# Substitutions in an antibody against a HicA family toxin

Target, a bacterial addiction module toxin of the HicA family: MPSIPRRVIEASLLIKGFVKEDGTHHCYFHHEYKGKRTGSYTYTSHGSGFKEYDDNLLNQMKKQLRLKRFGEVRDLLKCPMTKDLYNEKLREDGLID

Starting antibody Fv (heavy chain H: and light chain L:, each numbered sequentially): VH: QVQLVQSGAEVKKPGASVKVSCKAFGYTFTDHPIHWVRQAPGQGLEWVGWISPSSGRTKYAQKFQGRVTMTRDTSISTAYMELSRLRSDDTAVYYCARFVNFGTSYAFDVWGQGTMVTVSS VL: DIQMTQSPSSVSASVGDRVTIACRASQDTIKRLNWYQQRPGKAPQLLIYAASSLHSGVPSRFSGSGSGTDFTLTINSLQPEDFATYYCQQTQDFPLTFGGGTKLEIK

Modelled complex:
């Protein structure tokens, strides 16, 4: 599968309801629903070796994002998974209402 | 102040059903899922399933699918677990527990006192 | 499913000792790992969440560490009230699963 640029990942997460928390080595993105953290998160690395995210790097995000299939990671970070559809996946696991 | 109070012990015969209640105090009942966990005598903890008090949505462990039903009554802040077609190996203490978000993870921060269900012929 | 393996199954120690209990997950839990204490005849109580965060009201002699698949609970300066069974639990995937427990007996 084609890699995804870090800038695209970060922009998509912000659109999909994640809130950025920037750090020295990592930039954390915490999912929020109704103003509260849901416990779903991921991070990106600041280094020049992390400008593009291949399947191995994207697959590490799957567990953090509480997604069941690798394809859903790509759907969230690009299309077609919307903010509302992502919220519904967490709702199905009883993590939000 | 936050408390989960469960119904009393039950003695049942094989093939019967049991319904255990779990009443919440000291918090908004619809804010947190209720999970059910059981413990056979001298054994470890086994997850049974959860219910969302606000929506009534449920998820059950595969081994209980088809025998367990979880419901709730939001007007009295009470969750229920019903287990049918009881067998002797269903003898256990059944706990309800509140599932709370701690930022990046969840935990059971408050447990009911447990309900002993004994299944004997 | 994520299987949780605890060791040892039981341990006997004296008041004042340091005790370490191990928990291994069959898959990476992303530190979504909890520890519970269960005293005889009582419901479990939360000690540690997120692998290393101490729950409110829990004495500082309890600590948790680890990442990935390998986790430990440490009790420093063991007290008589620490006689209990300890369980780890993962909350990464359903079904939620517990370790088999570690029974701590005080000499």

All structures and binding effects described here were computed, not measured.

1. L:I30W was likely a major setback for binding. In CDR-L1, L:Ile30 had rested against target Tyr41 and Lys63, and with tryptophan there the antibody could not be placed reliably on the target. The indole ring may have been too bulky for that space, although no contacts were available to confirm it. The starting design remained the running best.

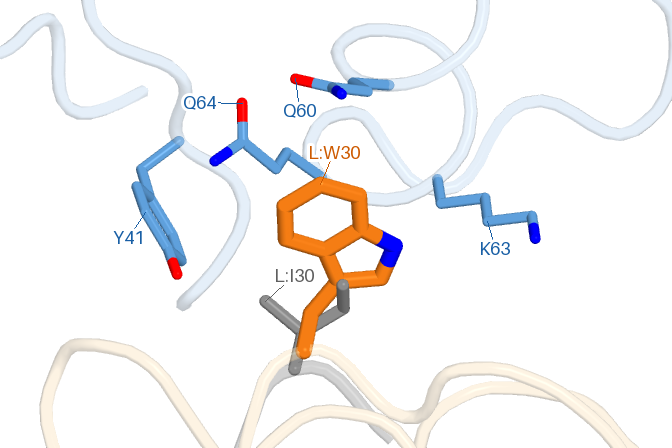
L:I30W, with the old side chain in gray, the new one in orange, and target Tyr41, Gln60, Lys63 and Gln64 in blue. These views use one predicted model apiece and draw its polar contacts as dashes; a bond that most other predictions lack is treated as absent in the text.

2. Once H:F99Y and L:R32Q were made, the binder was predicted to grip the target far more loosely than the running best did. In CDR-H3, H:Phe99 had only grazed target Leu95, whereas L:Arg32 in CDR-L1 had hydrogen-bonded to the backbone of target Gly39, Lys63 and Gln64. The variant gave no dependable complex and was dropped. A shorter glutamine probably could not span those backbone groups, but the added hydroxyl of H:Tyr99 may have shared the blame.

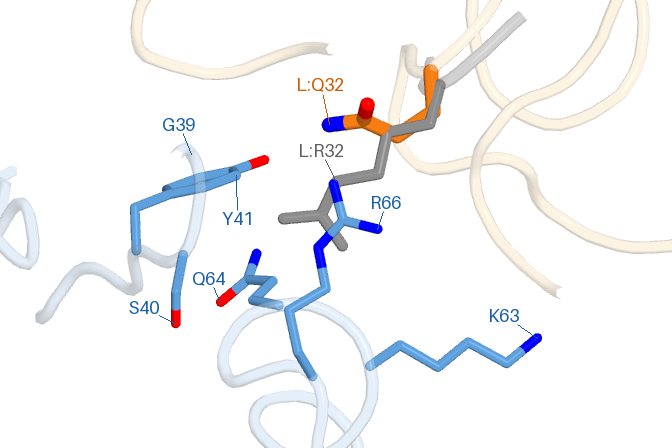
L:R32Q beside target Gly39, Ser40, Tyr41, Lys63, Gln64 and Arg66.

3. In terms of predicted binding, H:K59N was neither a gain nor a loss relative to the running best. In CDR-H2, H:Lys59 had formed a salt bridge with target Asp93 while lying near the positive target Lys68. Asparagine made no lasting contact, so losing an attraction and a repulsion together may have evened out. The lysine was kept.

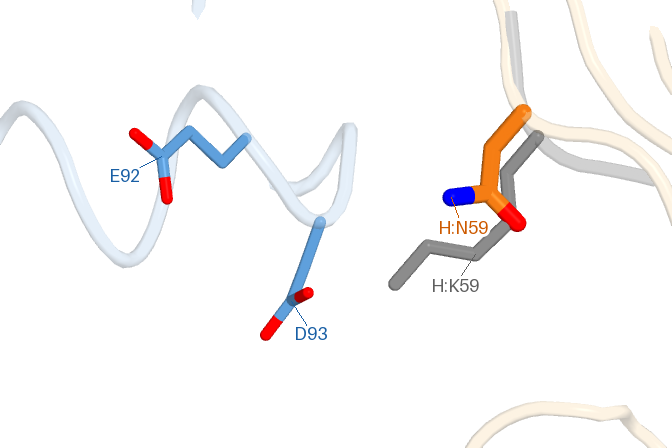
H:K59N with target Glu92 and Asp93.

4. The variant with L:I30Q and L:F94K was expected to keep roughly the affinity of the running best. L:Gln30 gave up target Tyr41 but packed against target Lys63 and Gln64 and hydrogen-bonded to target Gln60 and Gln64. In CDR-L3, L:Lys94 replaced the phenylalanine's packing against target Asp93 with a hydrogen bond to its backbone. Elsewhere, L:Gln27 lost its bond to target Lys63. The new polar contacts seemed only to repay what was lost, and neither substitution was carried forward.

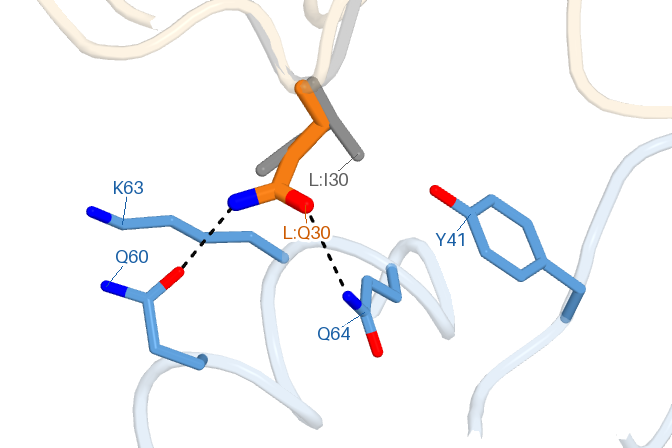
L:I30Q near target Tyr41, Gln60, Lys63 and Gln64.

5. Next came L:F94Y, which improved modelled binding. Tyrosine preserved the ring's packing against target Asp93 and added a hydrogen bond to that residue's backbone. Phenylalanine had offered only the packing and lysine only the bond, so having both probably explained the gain. This variant became the running best.

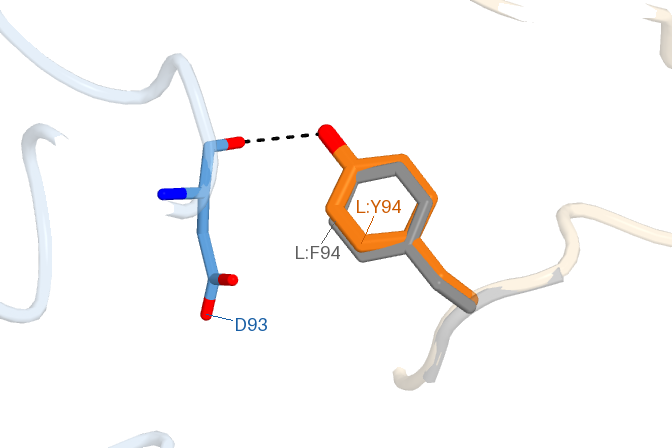
L:F94Y next to target Asp93.

6. When the binder took on H:R57T and H:Y106G, the computed result was a loss of binding. In CDR-H2, H:Arg57 had formed a salt bridge with target Glu88 and lain against target Arg91 and Glu92, none of which threonine maintained. In CDR-H3, H:Tyr106 had packed against target Thr38 and Leu95 and hydrogen-bonded to both backbones, while glycine merely brushed target Arg66. New contacts, including a salt bridge from H:Asp31 to target Lys36, apparently did not compensate. Either truncation could have caused the loss, and both were discarded.

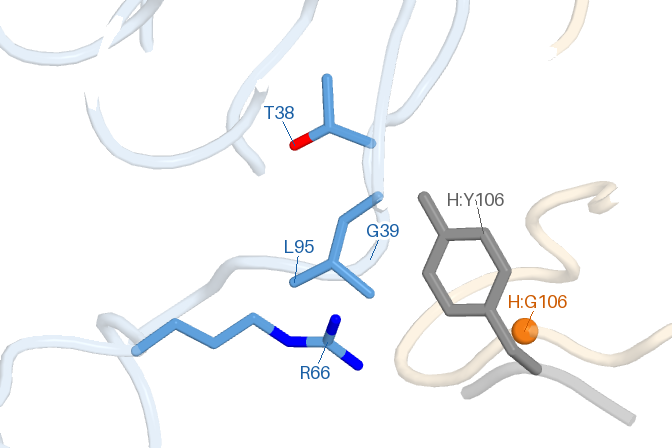
H:Y106G with target Thr38, Gly39, Arg66 and Leu95.

7. H:P33E together with L:I30T was likely a severe setback. In CDR-H1, H:Pro33 had made only glancing contact with target Gly94, while L:Ile30 had packed against target Tyr41, Lys63 and Gln64. No trustworthy pose emerged, and the pair was dropped. Glutamate may have been repelled by target Glu92, Asp93 and Asp97, and the smaller threonine may have covered less surface, but the two effects could not be separated.

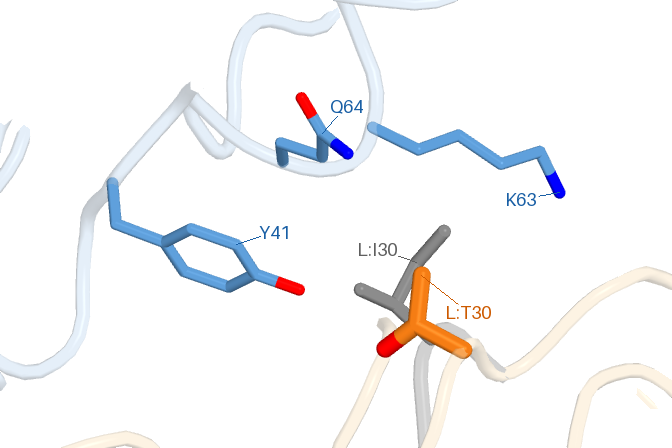
L:I30T, overlaid on the earlier design's pose, with target Tyr41, Lys63 and Gln64.

8. With H:F99I and L:I30L in place, the binder was predicted to hold the target more loosely than the running best did. H:Ile99 packed more fully against target Leu95 than phenylalanine had, while L:Leu30 kept target Lys63 and Gln64 but lost target Tyr41. The salt bridge from H:Lys59 to target Asp93 also disappeared, as did the bond from H:Tyr106 to the backbone of target Leu95. Even exchanges among hydrophobic side chains appeared able to shift the wider interface. Neither was retained.

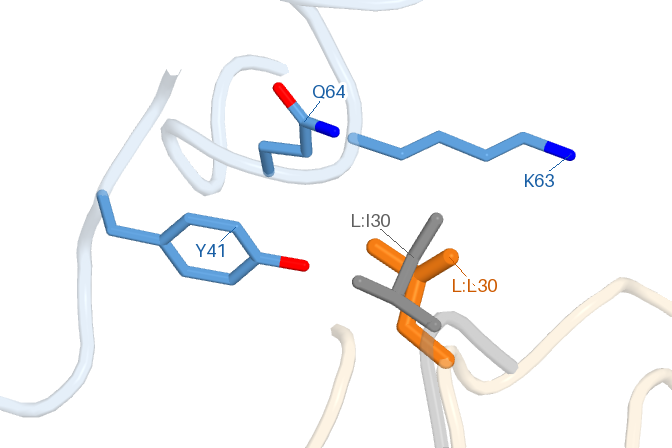
L:I30L beside target Tyr41, Lys63 and Gln64.

9. For modelled binding, L:R32Y was a step backward from the running best. Tyrosine packed against target Tyr41, Gln64 and Arg66 and removed the positive charge next to that arginine. However, it kept only the backbone hydrogen bond to target Gln64, losing those to target Gly39 and Lys63. This single substitution suggested that the guanidinium group's bonds were worth more than relief from charge repulsion. L:Arg32 stayed.

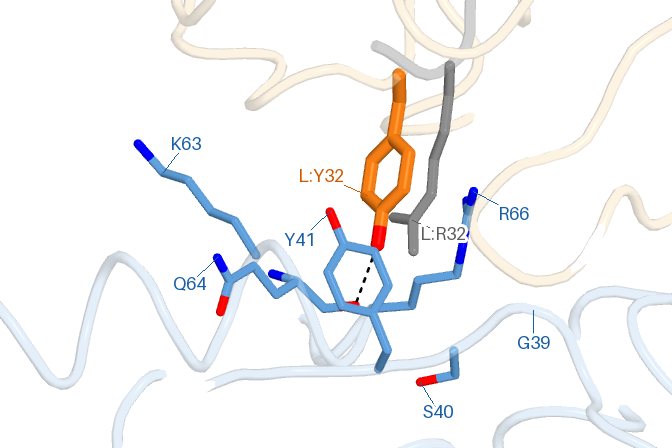
L:R32Y among target Gly39, Ser40, Tyr41, Lys63, Gln64 and Arg66.

10. The variant carrying H:Y106T and L:I30R was expected to lose much of its affinity for the target. It had no reliable binding geometry, leaving only the old contacts as a guide. Threonine was probably too short to bridge target Thr38 and Leu95 as H:Tyr106 had, and L:Arg30 would have brought a positive charge to where isoleucine met target Lys63. Either might have been enough, and the running best was unchanged.

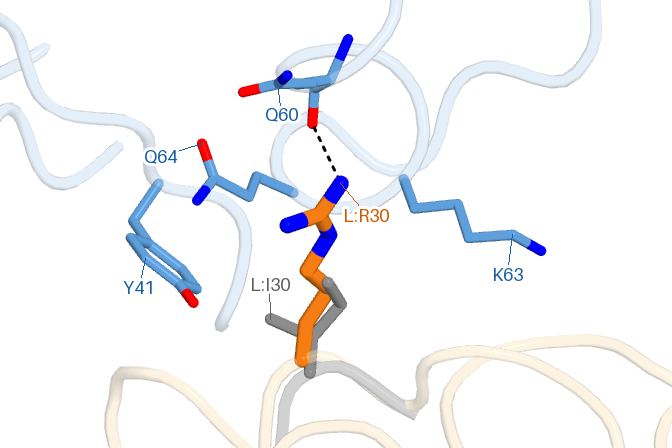
L:I30R with target Tyr41, Gln60, Lys63 and Gln64.

11. Next was H:T104W, which left predicted binding about where it was. In CDR-H3, H:Thr104 had leaned on target Tyr41, and tryptophan did the same without finding another partner. The position evidently had room for a large ring but drew no benefit from it, and the substitution was not adopted.

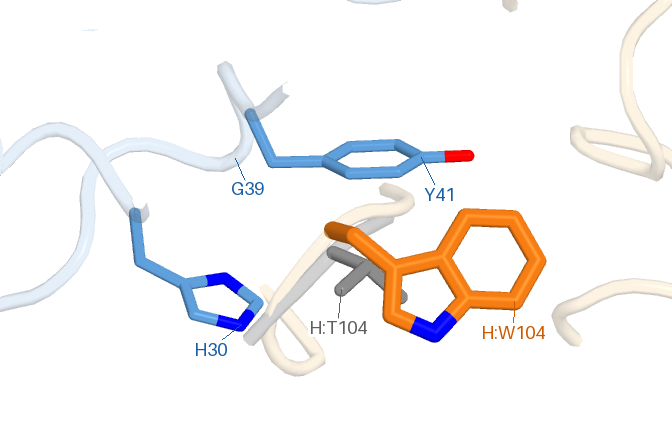
H:T104W near target His30, Gly39 and Tyr41.

12. When the binder took on H:P33L, the computed result was an improvement in binding. Proline had scarcely reached target Gly94, whereas leucine packed against it. Glycine leaves its backbone exposed, and a longer nonpolar side chain plausibly covered it without adding charge to an acidic stretch. The gain came even though L:Gln92 lost its backbone bond to target Arg66 and H:Arg57 now sat close to the like charge of target Arg91. H:P33L joined L:F94Y in the running best.

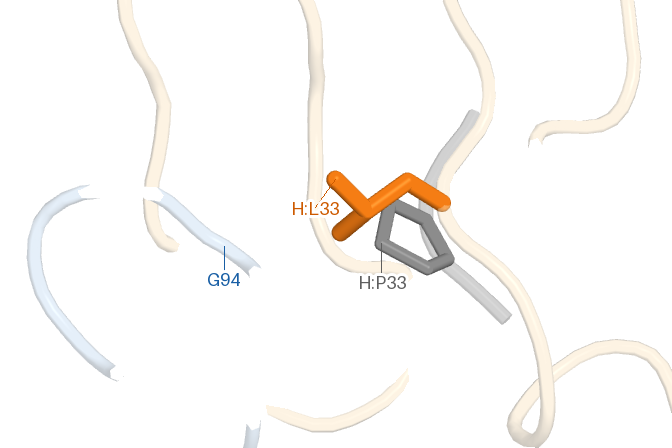
H:P33L next to target Gly94.

13. H:R57E combined with H:T104Y was likely a large setback. H:Arg57 had paired with target Glu88 and H:Thr104 had touched target Tyr41, but the variant settled into no convincing complex and was rejected. Since tryptophan had been tolerated in place of H:Thr104, suspicion fell mainly on the charge reversal, which would have set two glutamates face to face. That substitution was never tested alone.

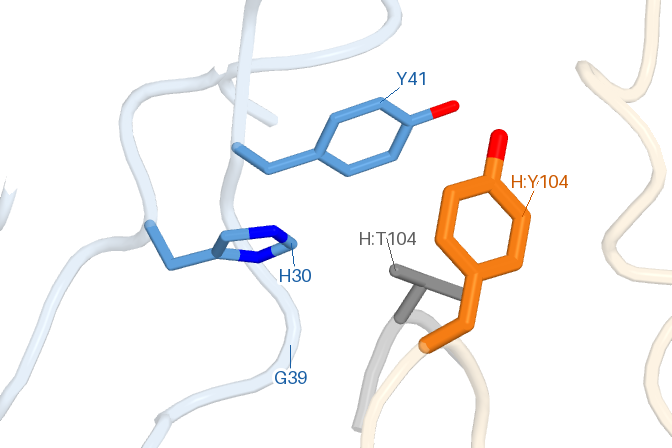
H:T104Y, overlaid on the earlier design's pose, with target His30, Gly39 and Tyr41.

14. Once H:T104D and L:T91I were made, the binder was predicted to grip the target more tightly than the running best did. H:Asp104 gave up the packing against target Tyr41 and only skimmed target Gly39. In CDR-L3, L:Ile91 bonded to target Arg66 through its own backbone, just as threonine had. Elsewhere, H:Ser54 gained a hydrogen bond to target Asp97, L:Gln92 recovered its bond to target Arg66, and the charges of H:Arg57 and target Arg91 were no longer close. Contacts at the substituted positions did not explain the gain, which may have come from these indirect adjustments. Neither substitution could be credited alone, and both were carried forward.

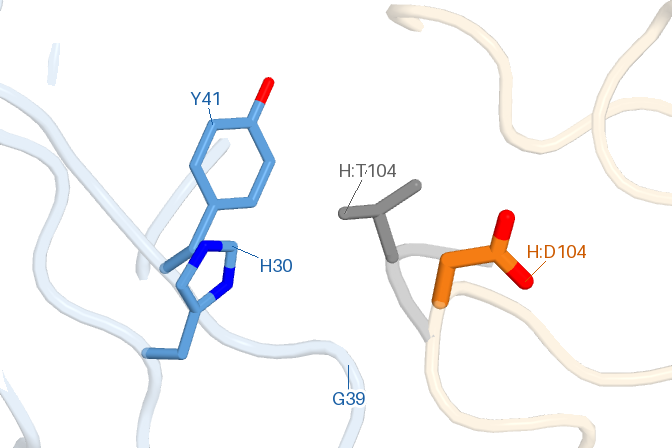
H:T104D beside target His30, Gly39 and Tyr41.

15. In terms of computed binding, H:G103W with L:Q92R was a long step backward from the running best. In CDR-H3, H:Gly103 had lightly touched target Arg37 and Gly39, while L:Gln92 had packed against target Lys63 and hydrogen-bonded to its backbone and to target Arg66. The variant could not be positioned with any certainty and was set aside. Tryptophan may have crowded the target loop, or arginine may have been repelled by the two basic residues.

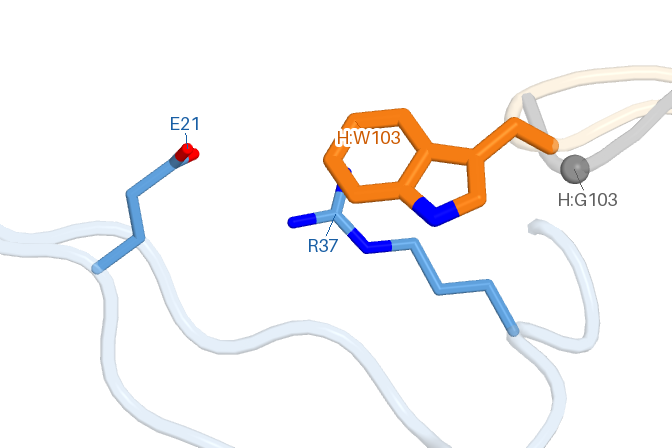
H:G103W, overlaid on the earlier design's pose, with target Glu21 and Arg37.

The best design overall was variant 14, which carried H:P33L, H:T104D, L:T91I and L:F94Y. It was predicted to bind far better than the starting antibody, through a confidently modelled interface.

Final design: VH: QVQLVQSGAEVKKPGASVKVSCKAFGYTFTDHLIHWVRQAPGQGLEWVGWISPSSGRTKYAQKFQGRVTMTRDTSISTAYMELSRLRSDDTAVYYCARFVNFGDSYAFDVWGQGTMVTVSS VL: DIQMTQSPSSVSASVGDRVTIACRASQDTIKRLNWYQQRPGKAPQLLIYAASSLHSGVPSRFSGSGSGTDFTLTINSLQPEDFATYYCQQIQDYPLTFGGGTKLEIK

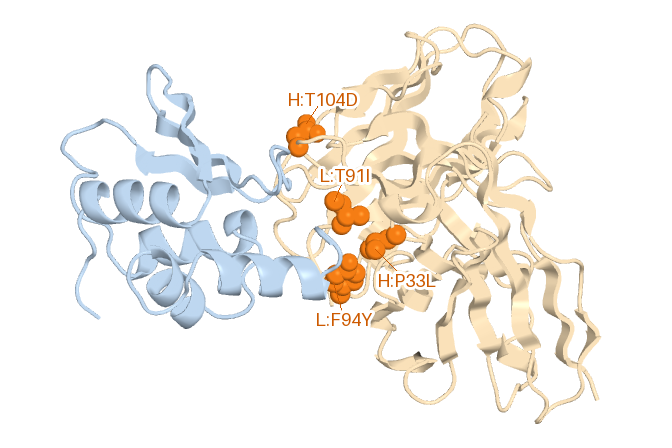
The whole final complex, with the target in pale blue, the binder in pale orange, and side chains that differ from the start as orange spheres.

Along the target's acidic end, from Glu88 to Asp97, the predictions favored a mix of charge pairing and close packing. H:Arg57 paired with target Glu88, H:Trp50 covered target Glu92 through Gly94, and H:Ser52 and H:Ser54 hydrogen-bonded to target Asp97, although the tryptophan and serines were never varied. The salt bridge from H:Lys59 appeared dispensable. The two gains traceable to single substitutions both lay here: a nonpolar H:Leu33 against target Gly94, and an aromatic, hydrogen-bonding L:Tyr94 against target Asp93.

Across the rest of the site, the predictions favored long side chains that bonded to the target's backbone, namely H:Tyr106 and L:Arg32. They also favored L:Ile30 against target Tyr41, Lys63 and Gln64, with glutamine the only replacement seen in a variant that held its ground, and a neutral L:Gln92 beside target Lys63 and Arg66. H:Asp104 and L:Ile91 were supported as a pair. The predictions argued against tryptophan in place of L:Ile30 and tyrosine in place of L:Arg32. Less certainly, because the evidence came from paired substitutions, they argued against shortening H:Tyr106, enlarging H:Gly103, putting acids at heavy-chain positions 33 or 57, and adding positive charge next to target Lys63.